Researcher: The target is hydrogenase 3 maturation endopeptidase HyCI from a candidate division WOR-3 bacterium.

Target sequence: MLREGRETAEGETGKLSGSTVVIGVGNRLRGDDAVGCSVIDALKGKVAALLFDAESAPENFIEPAVETKPTRILFIDACDFGGKPGEFKLFGREEIGRLALGLVSTHTLPLTLTAELLEQRTGAEVWLLGVQPARLEFGAQMSRQVAKALPAIVEFVRDWLSAAPPDNAGSQL

Starting minibinder: MSRRRREKEREIKRRLKELLESLLAFARQELEEAFEEAESSGDNPIEALEKAKEAVGKRFKKLFDLIAEWARGKLKKIQ

The two are predicted to dock like this:
Amino acid sequence: MLREGRETAEGETGKLSGSTVVIGVGNRLRGDDAVGCSVIDALKGKVAALLFDAESAPENFIEPAVETKPTRILFIDACDFGGKPGEFKLFGREEIGRLALGLVSTHTLPLTLTAELLEQRTGAEVWLLGVQPARLEFGAQMSRQVAKALPAIVEFVRDWLSAAPPDNAGSQL
Amino acid sequence: MSRRRREKEREIKRRLKELLESLLAFARQELEEAFEEAESSGDNPIEALEKAKEAVGKRFKKLFDLIAEWARGKLKKIQ
């Protein structure tokens, strides 16, 4: 087709990632709870995916996200999964339900409900990238641990956005 | 109604109860955060209460309406 079998940019990139929505969730005024929003800031203008900075209210982005007709949706949020501060983990749809039910957090309901309704409305695969926080108090800056992890989190998201969907009979490229 | 459909309906009802419990936890947490923020900002108690009332009330209604939408969607799929 073209050089080294790579697809040309926009058409093929749009096919692989143009139907992907990334939703950053958190509170910029509460330490590491800013991480979802901060990842969105770092991705702006650098990826083909559609980016939403939902702050603490992801439920307000259901309609805008549905309108993009996504095949994949990635939430990014601070999440207590028992890891070390700055550690991050990718959770699938079934795991989101289990994780949300085991946590005490106001972010849990808006995130969980938005994820379930987006799945109902669009049929998209829904994923959560959870980042383990060190501190969440009002007025705190992002912790050293999460700030140091931010570049790796951003790189992971960029790689994930470039990958083919799971179980696709896709290229070995 | 088949056995599999009844099992799905029970799961939906269980999940609905969990979502409603989470809505109550959301409201509690939002109130706590509103007062914490007001204390940090020097707001008097009346200012804190008004901010909490507006924030919690509006979002509570929105989230409750969305839970209802979720439930209708799930129940339609098994009917």

Modeller: All structures and binding effects here are computed predictions, not measurements.

Researcher: The first binder variant has L to V at position 19, E to K at 36, S to K at 40 and K to Q at 77. On the target, the old residues respectively graze L109, salt-bridge R30, touch F138 and hold nothing steadily. What happens?

Modeller: Predicted binding is reduced. Binder K36 has no steady partner, and binder E33 and E37 lose contacts with target R30. Added positive charge near that arginine is a plausible cause.

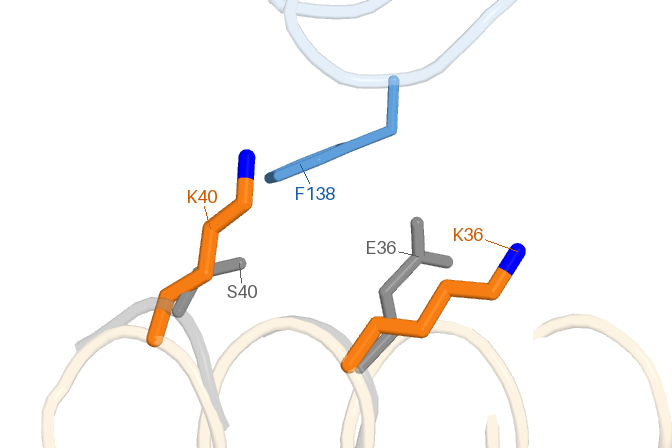
S to K at 40 and E to K at 36 with target F138; old side chains are gray, new ones orange and target residues blue. In every panel, a dashed line is a polar contact in that particular model; a bond that most other predictions lack is treated as absent in the text.

Researcher: What about F to W at position 26, which rests against target P110?

Modeller: It ranks better and becomes the running best. The tryptophan keeps target P110, lies against T106 and hydrogen-bonds to its backbone, while binder E30 also reaches T106. The larger ring probably fills this patch more fully.

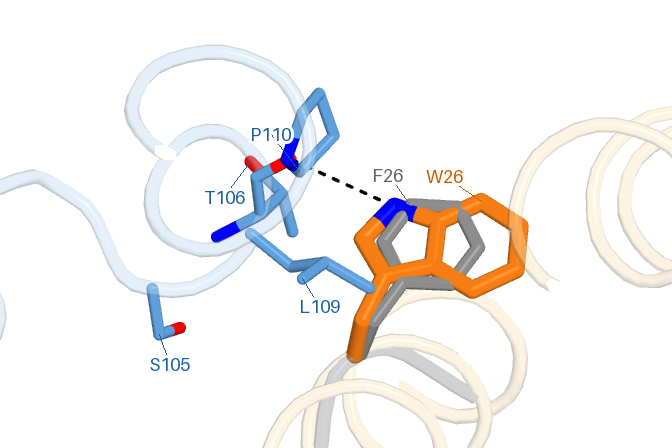
F to W at 26, with target S105, T106, L109 and P110.

Researcher: Next come R to L at position 15, L to I at 66, E to A at 69 and K to E at 77. Binder R15 pairs with target E116, L66 covers target E59, I62, L113 and L117, and E69 meets target L117 and R121.

Modeller: Computed binding goes down. The salt bridges to target E116 and R121 vanish, and the isoleucine misses target E59. Any of these losses could contribute.

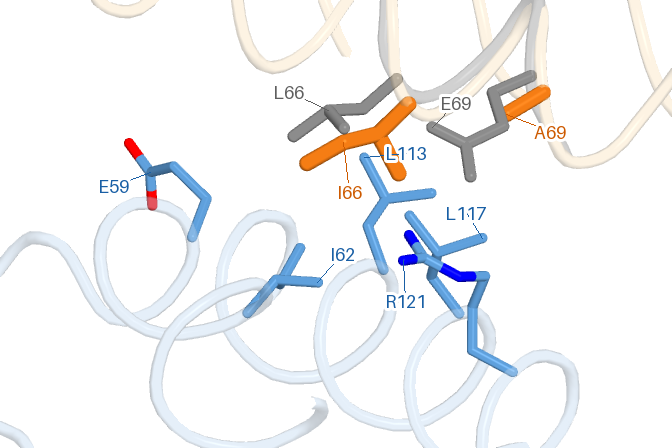
L to I at 66 and E to A at 69, with target E59, I62, L113, L117 and R121.

Researcher: And L to V at position 23, E to R at 33, L to V at 63 and L to Y at 66? The leucines cover the patch around target L109 and L113, while the glutamate salt-bridges target R30.

Modeller: This ranks far worse. Binder R33 puts a like charge beside target R30, and V63 loses target E59 and P110, though Y66 keeps its partners. Repulsion and a poorer core fit may both matter.

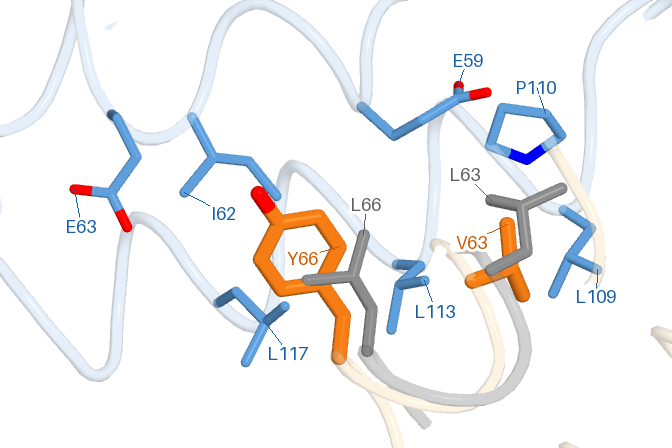
L to Y at 66 and L to V at 63, with target E59, I62, L109, P110 and L113.

Researcher: Consider R to D at position 15, L to E at 19, E to W at 36 and I to L at 67. Their current target partners are E116, L109 (faintly), R30 and L113, respectively.

Modeller: The variant comes out behind in the prediction. Positions 15 and 36 lose their salt bridges, although binder W36 finds target F138 and K74 picks up target E116. Losing a partner for target R30, or pressing glutamate against target L109, may be the cost.

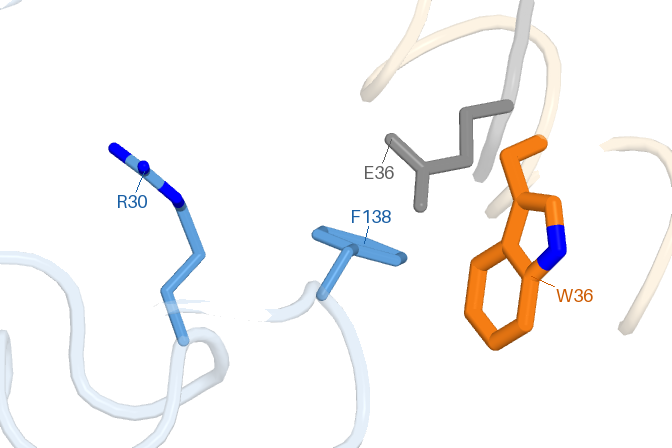
E to W at 36, with target R30 and F138.

Researcher: How does L to Y at position 19 fare alone? The leucine only brushes target L109.

Modeller: Predicted binding is essentially unchanged, so leucine stays. The tyrosine settles against target L109 and L113, but that extra contact apparently adds little.

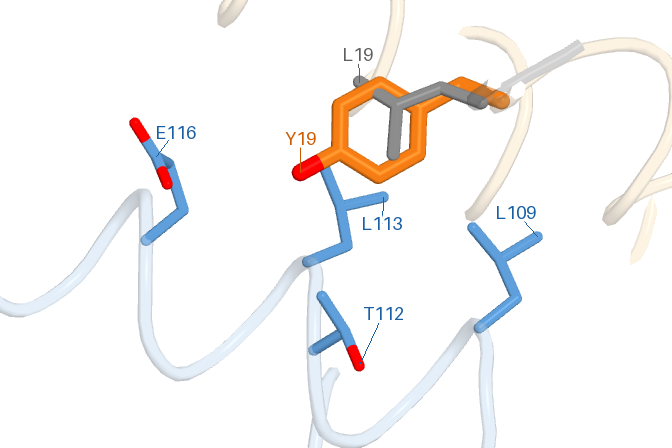
L to Y at 19, with target L109, T112, L113 and E116.

Researcher: Take E to T at position 30, K to Y at 62, L to I at 63 and L to F at 66. The glutamate touches target T106, the lysine target E59 and N60, and the leucines the hydrophobic patch.

Modeller: Computed binding drops sharply. Binder Y62 loses both partners, I63 loses target P110, and T30 scarcely reaches target T106. Removing a positive charge beside target E59 and reshaping the core could each hurt.

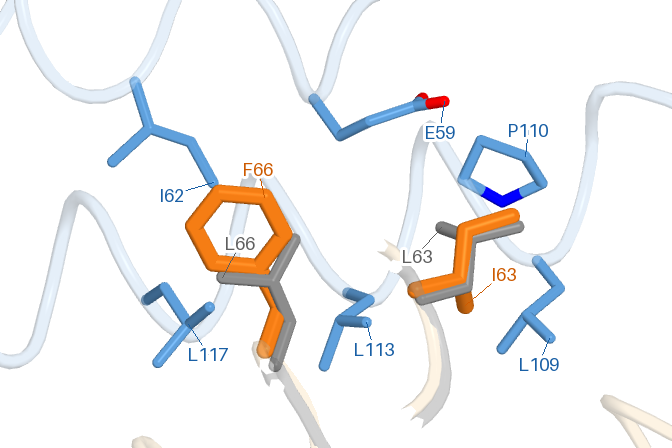
L to F at 66 and L to I at 63, with target E59, I62, L109, P110, L113 and L117.

Researcher: What of R to K at position 15, L to A at 19, E to D at 33 and R to L at 59? The first three meet target E116, L109, and R30 with T106. Binder R59 salt-bridges target E59, touches A57 and hydrogen-bonds to the S56 backbone.

Modeller: It ranks far worse. The binder cannot be placed reliably, so there are no trustworthy contacts to explain why.

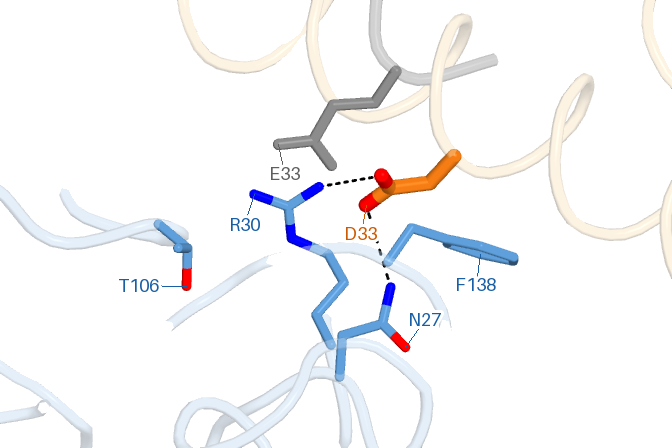
E to D at 33, with target N27, R30, T106 and F138.

Researcher: And just R to S at position 59, the residue that meets target S56, A57 and E59?

Modeller: That is predicted to diminish binding greatly. Serine makes no steady contact, and binder W26 and E30 let go of target T106. A long, positive side chain seems to anchor the second helix here.

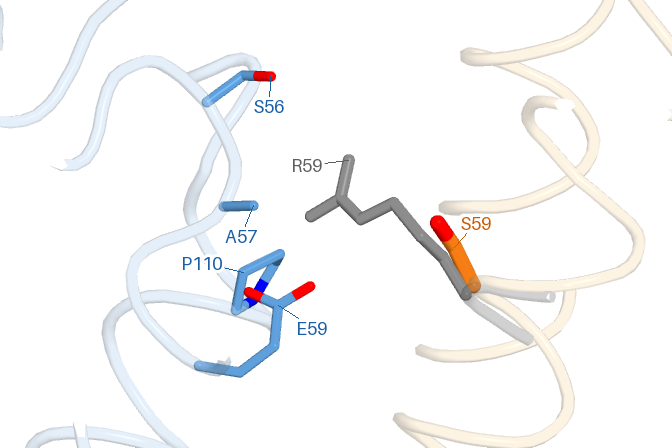
R to S at 59, with target S56, A57, E59 and P110.

Researcher: What does R to M at position 15 do, where the arginine salt-bridges target E116?

Modeller: It ranks about the same and is not kept. Methionine has no lasting partner, while binder K74 pairs with target E116, possibly compensating.

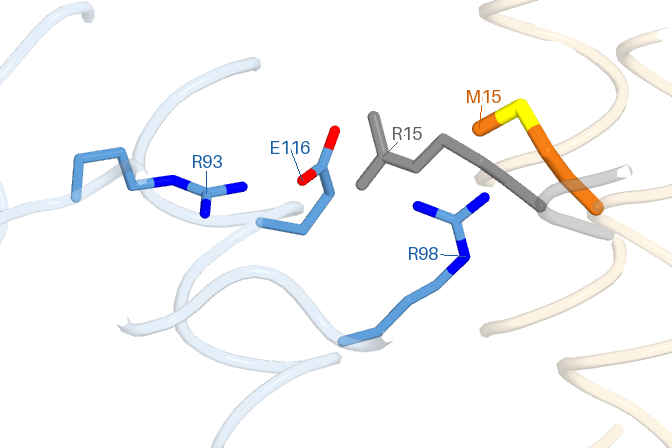
R to M at 15, with target R93, R98 and E116.

Researcher: And R to A at position 15, replacing that same partner of target E116?

Modeller: Computed binding holds roughly level, and arginine stays. No replacement bridge appears, suggesting this one is dispensable. Binder W26 also loses its contacts with target T106, so its hydrogen bond may not explain the tryptophan's benefit.

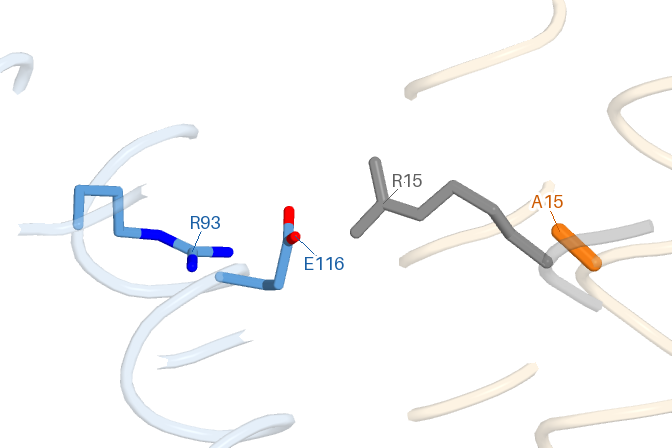
R to A at 15, with target R93 and E116.

Researcher: Now E to M at position 37, K to A at 62, L to I at 66 and G to Q at 73. On the target, the originals respectively touch F138, E59 with N60, the hydrophobic patch and, marginally, Q120.

Modeller: Predicted binding is greatly reduced. Binder A62 loses both partners and I66 loses target L117, while the other two keep their contacts. Suspicion falls on positions 62 and 66, though neither is isolated.

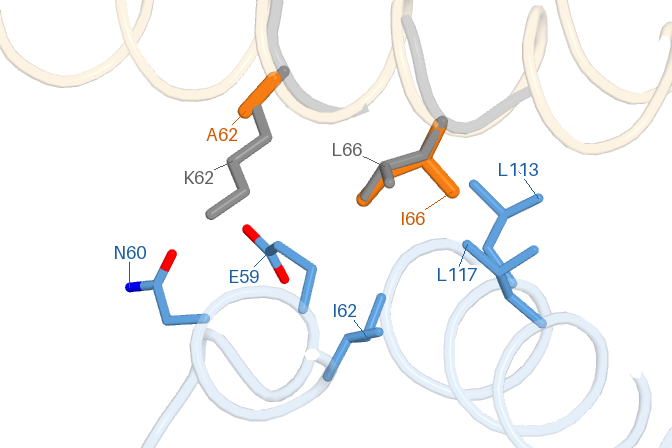
L to I at 66 and K to A at 62, with target E59, N60, I62, L113 and L117.

Researcher: How about L to M at position 19, R to K at 59, E to K at 69 and W to S at 70? Their target partners include L109, E59, R121 and E116, respectively.

Modeller: This comes out far behind in the prediction, and the binder shifts. Its K59 still holds target S56 and E59. Binder K69 pairs with target E63 but sits near the positive R121, and S70 trades target E116 and L117 for Q120. Repulsion and lost bulk may contribute.

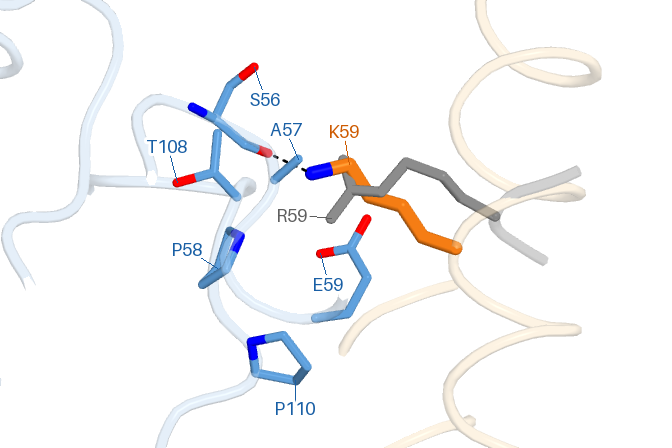
R to K at 59, with target S56, A57, E59 and P110.

Researcher: Next are S to A at position 22, Q to E at 29, S to F at 40 and W to L at 70. On the target, these touch L109, S105 with T106, F138, and E116 with L117.

Modeller: Together they are predicted to boost binding, and all four join the running best. Binder F40 spans target F138 and G139, L70 lies against target E116 and L117, A22 keeps target L109, and E29 keeps only target S105. Binder R15 and E18 also gain target G97 and L99. Better nonpolar packing may explain it, but no single substitution can take the credit.

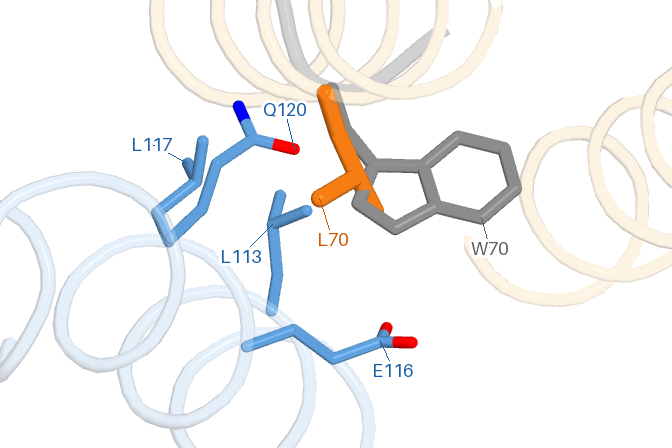
W to L at 70, with target L113, E116, L117 and Q120.

Researcher: And L to F at position 23, E to W at 37, L to E at 63 and K to A at 74? Their target contacts are L109, F138, the group E59, P110 and L113, and a slight touch on Q120.

Modeller: Computed binding goes down steeply. All four keep their neighbours, but binder E63 now places a negative charge beside target E59 and against nonpolar residues, a likely penalty.

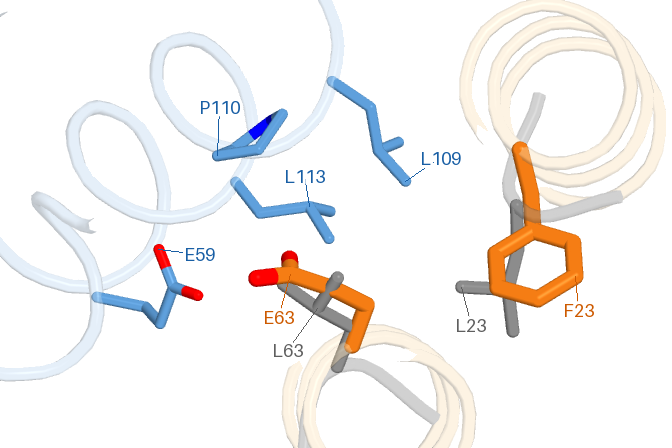
L to E at 63 and L to F at 23, with target E59, L109, P110 and L113.

Researcher: Which design ranks best overall?

Modeller: The one carrying W26, A22, E29, F40 and L70, whose interface is predicted with confidence.

Final sequence: MSRRRREKEREIKRRLKELLEALLAWAREELEEAFEEAEFSGDNPIEALEKAKEAVGKRFKKLFDLIAELARGKLKKIQ

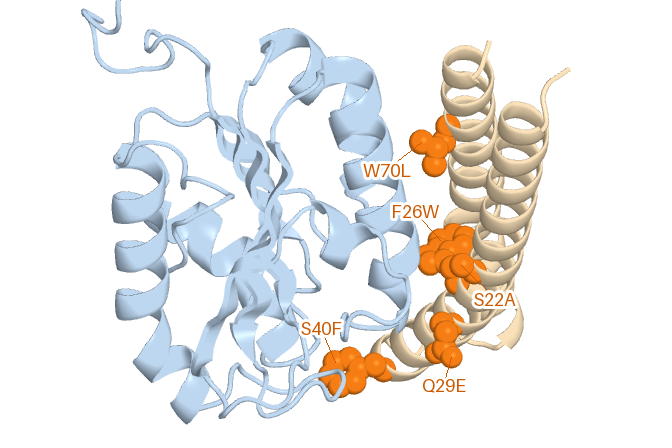
The final complex, with the target pale blue, the binder pale orange and side chains changed from the start as orange spheres.

Researcher: What does this target want from a binder?

Modeller: Single substitutions give the clearest lessons: the predictions favor tryptophan at binder position 26, beside target P110, and arginine at 59, reaching target S56 and E59. Positions 15 and 19 tolerate the single changes tried.

Less certainly, grouped substitutions favor leucines at binder positions 63 and 66 on the hydrophobic patch, lysine at 62 near target E59, and glutamates at 33, 36 and 69 facing target R30 and R121. Nonpolar side chains at 22, 40 and 70 belong to a favored combination. The predictions argue against a short side chain at 59, positive charges beside those target arginines, and an acid at 63.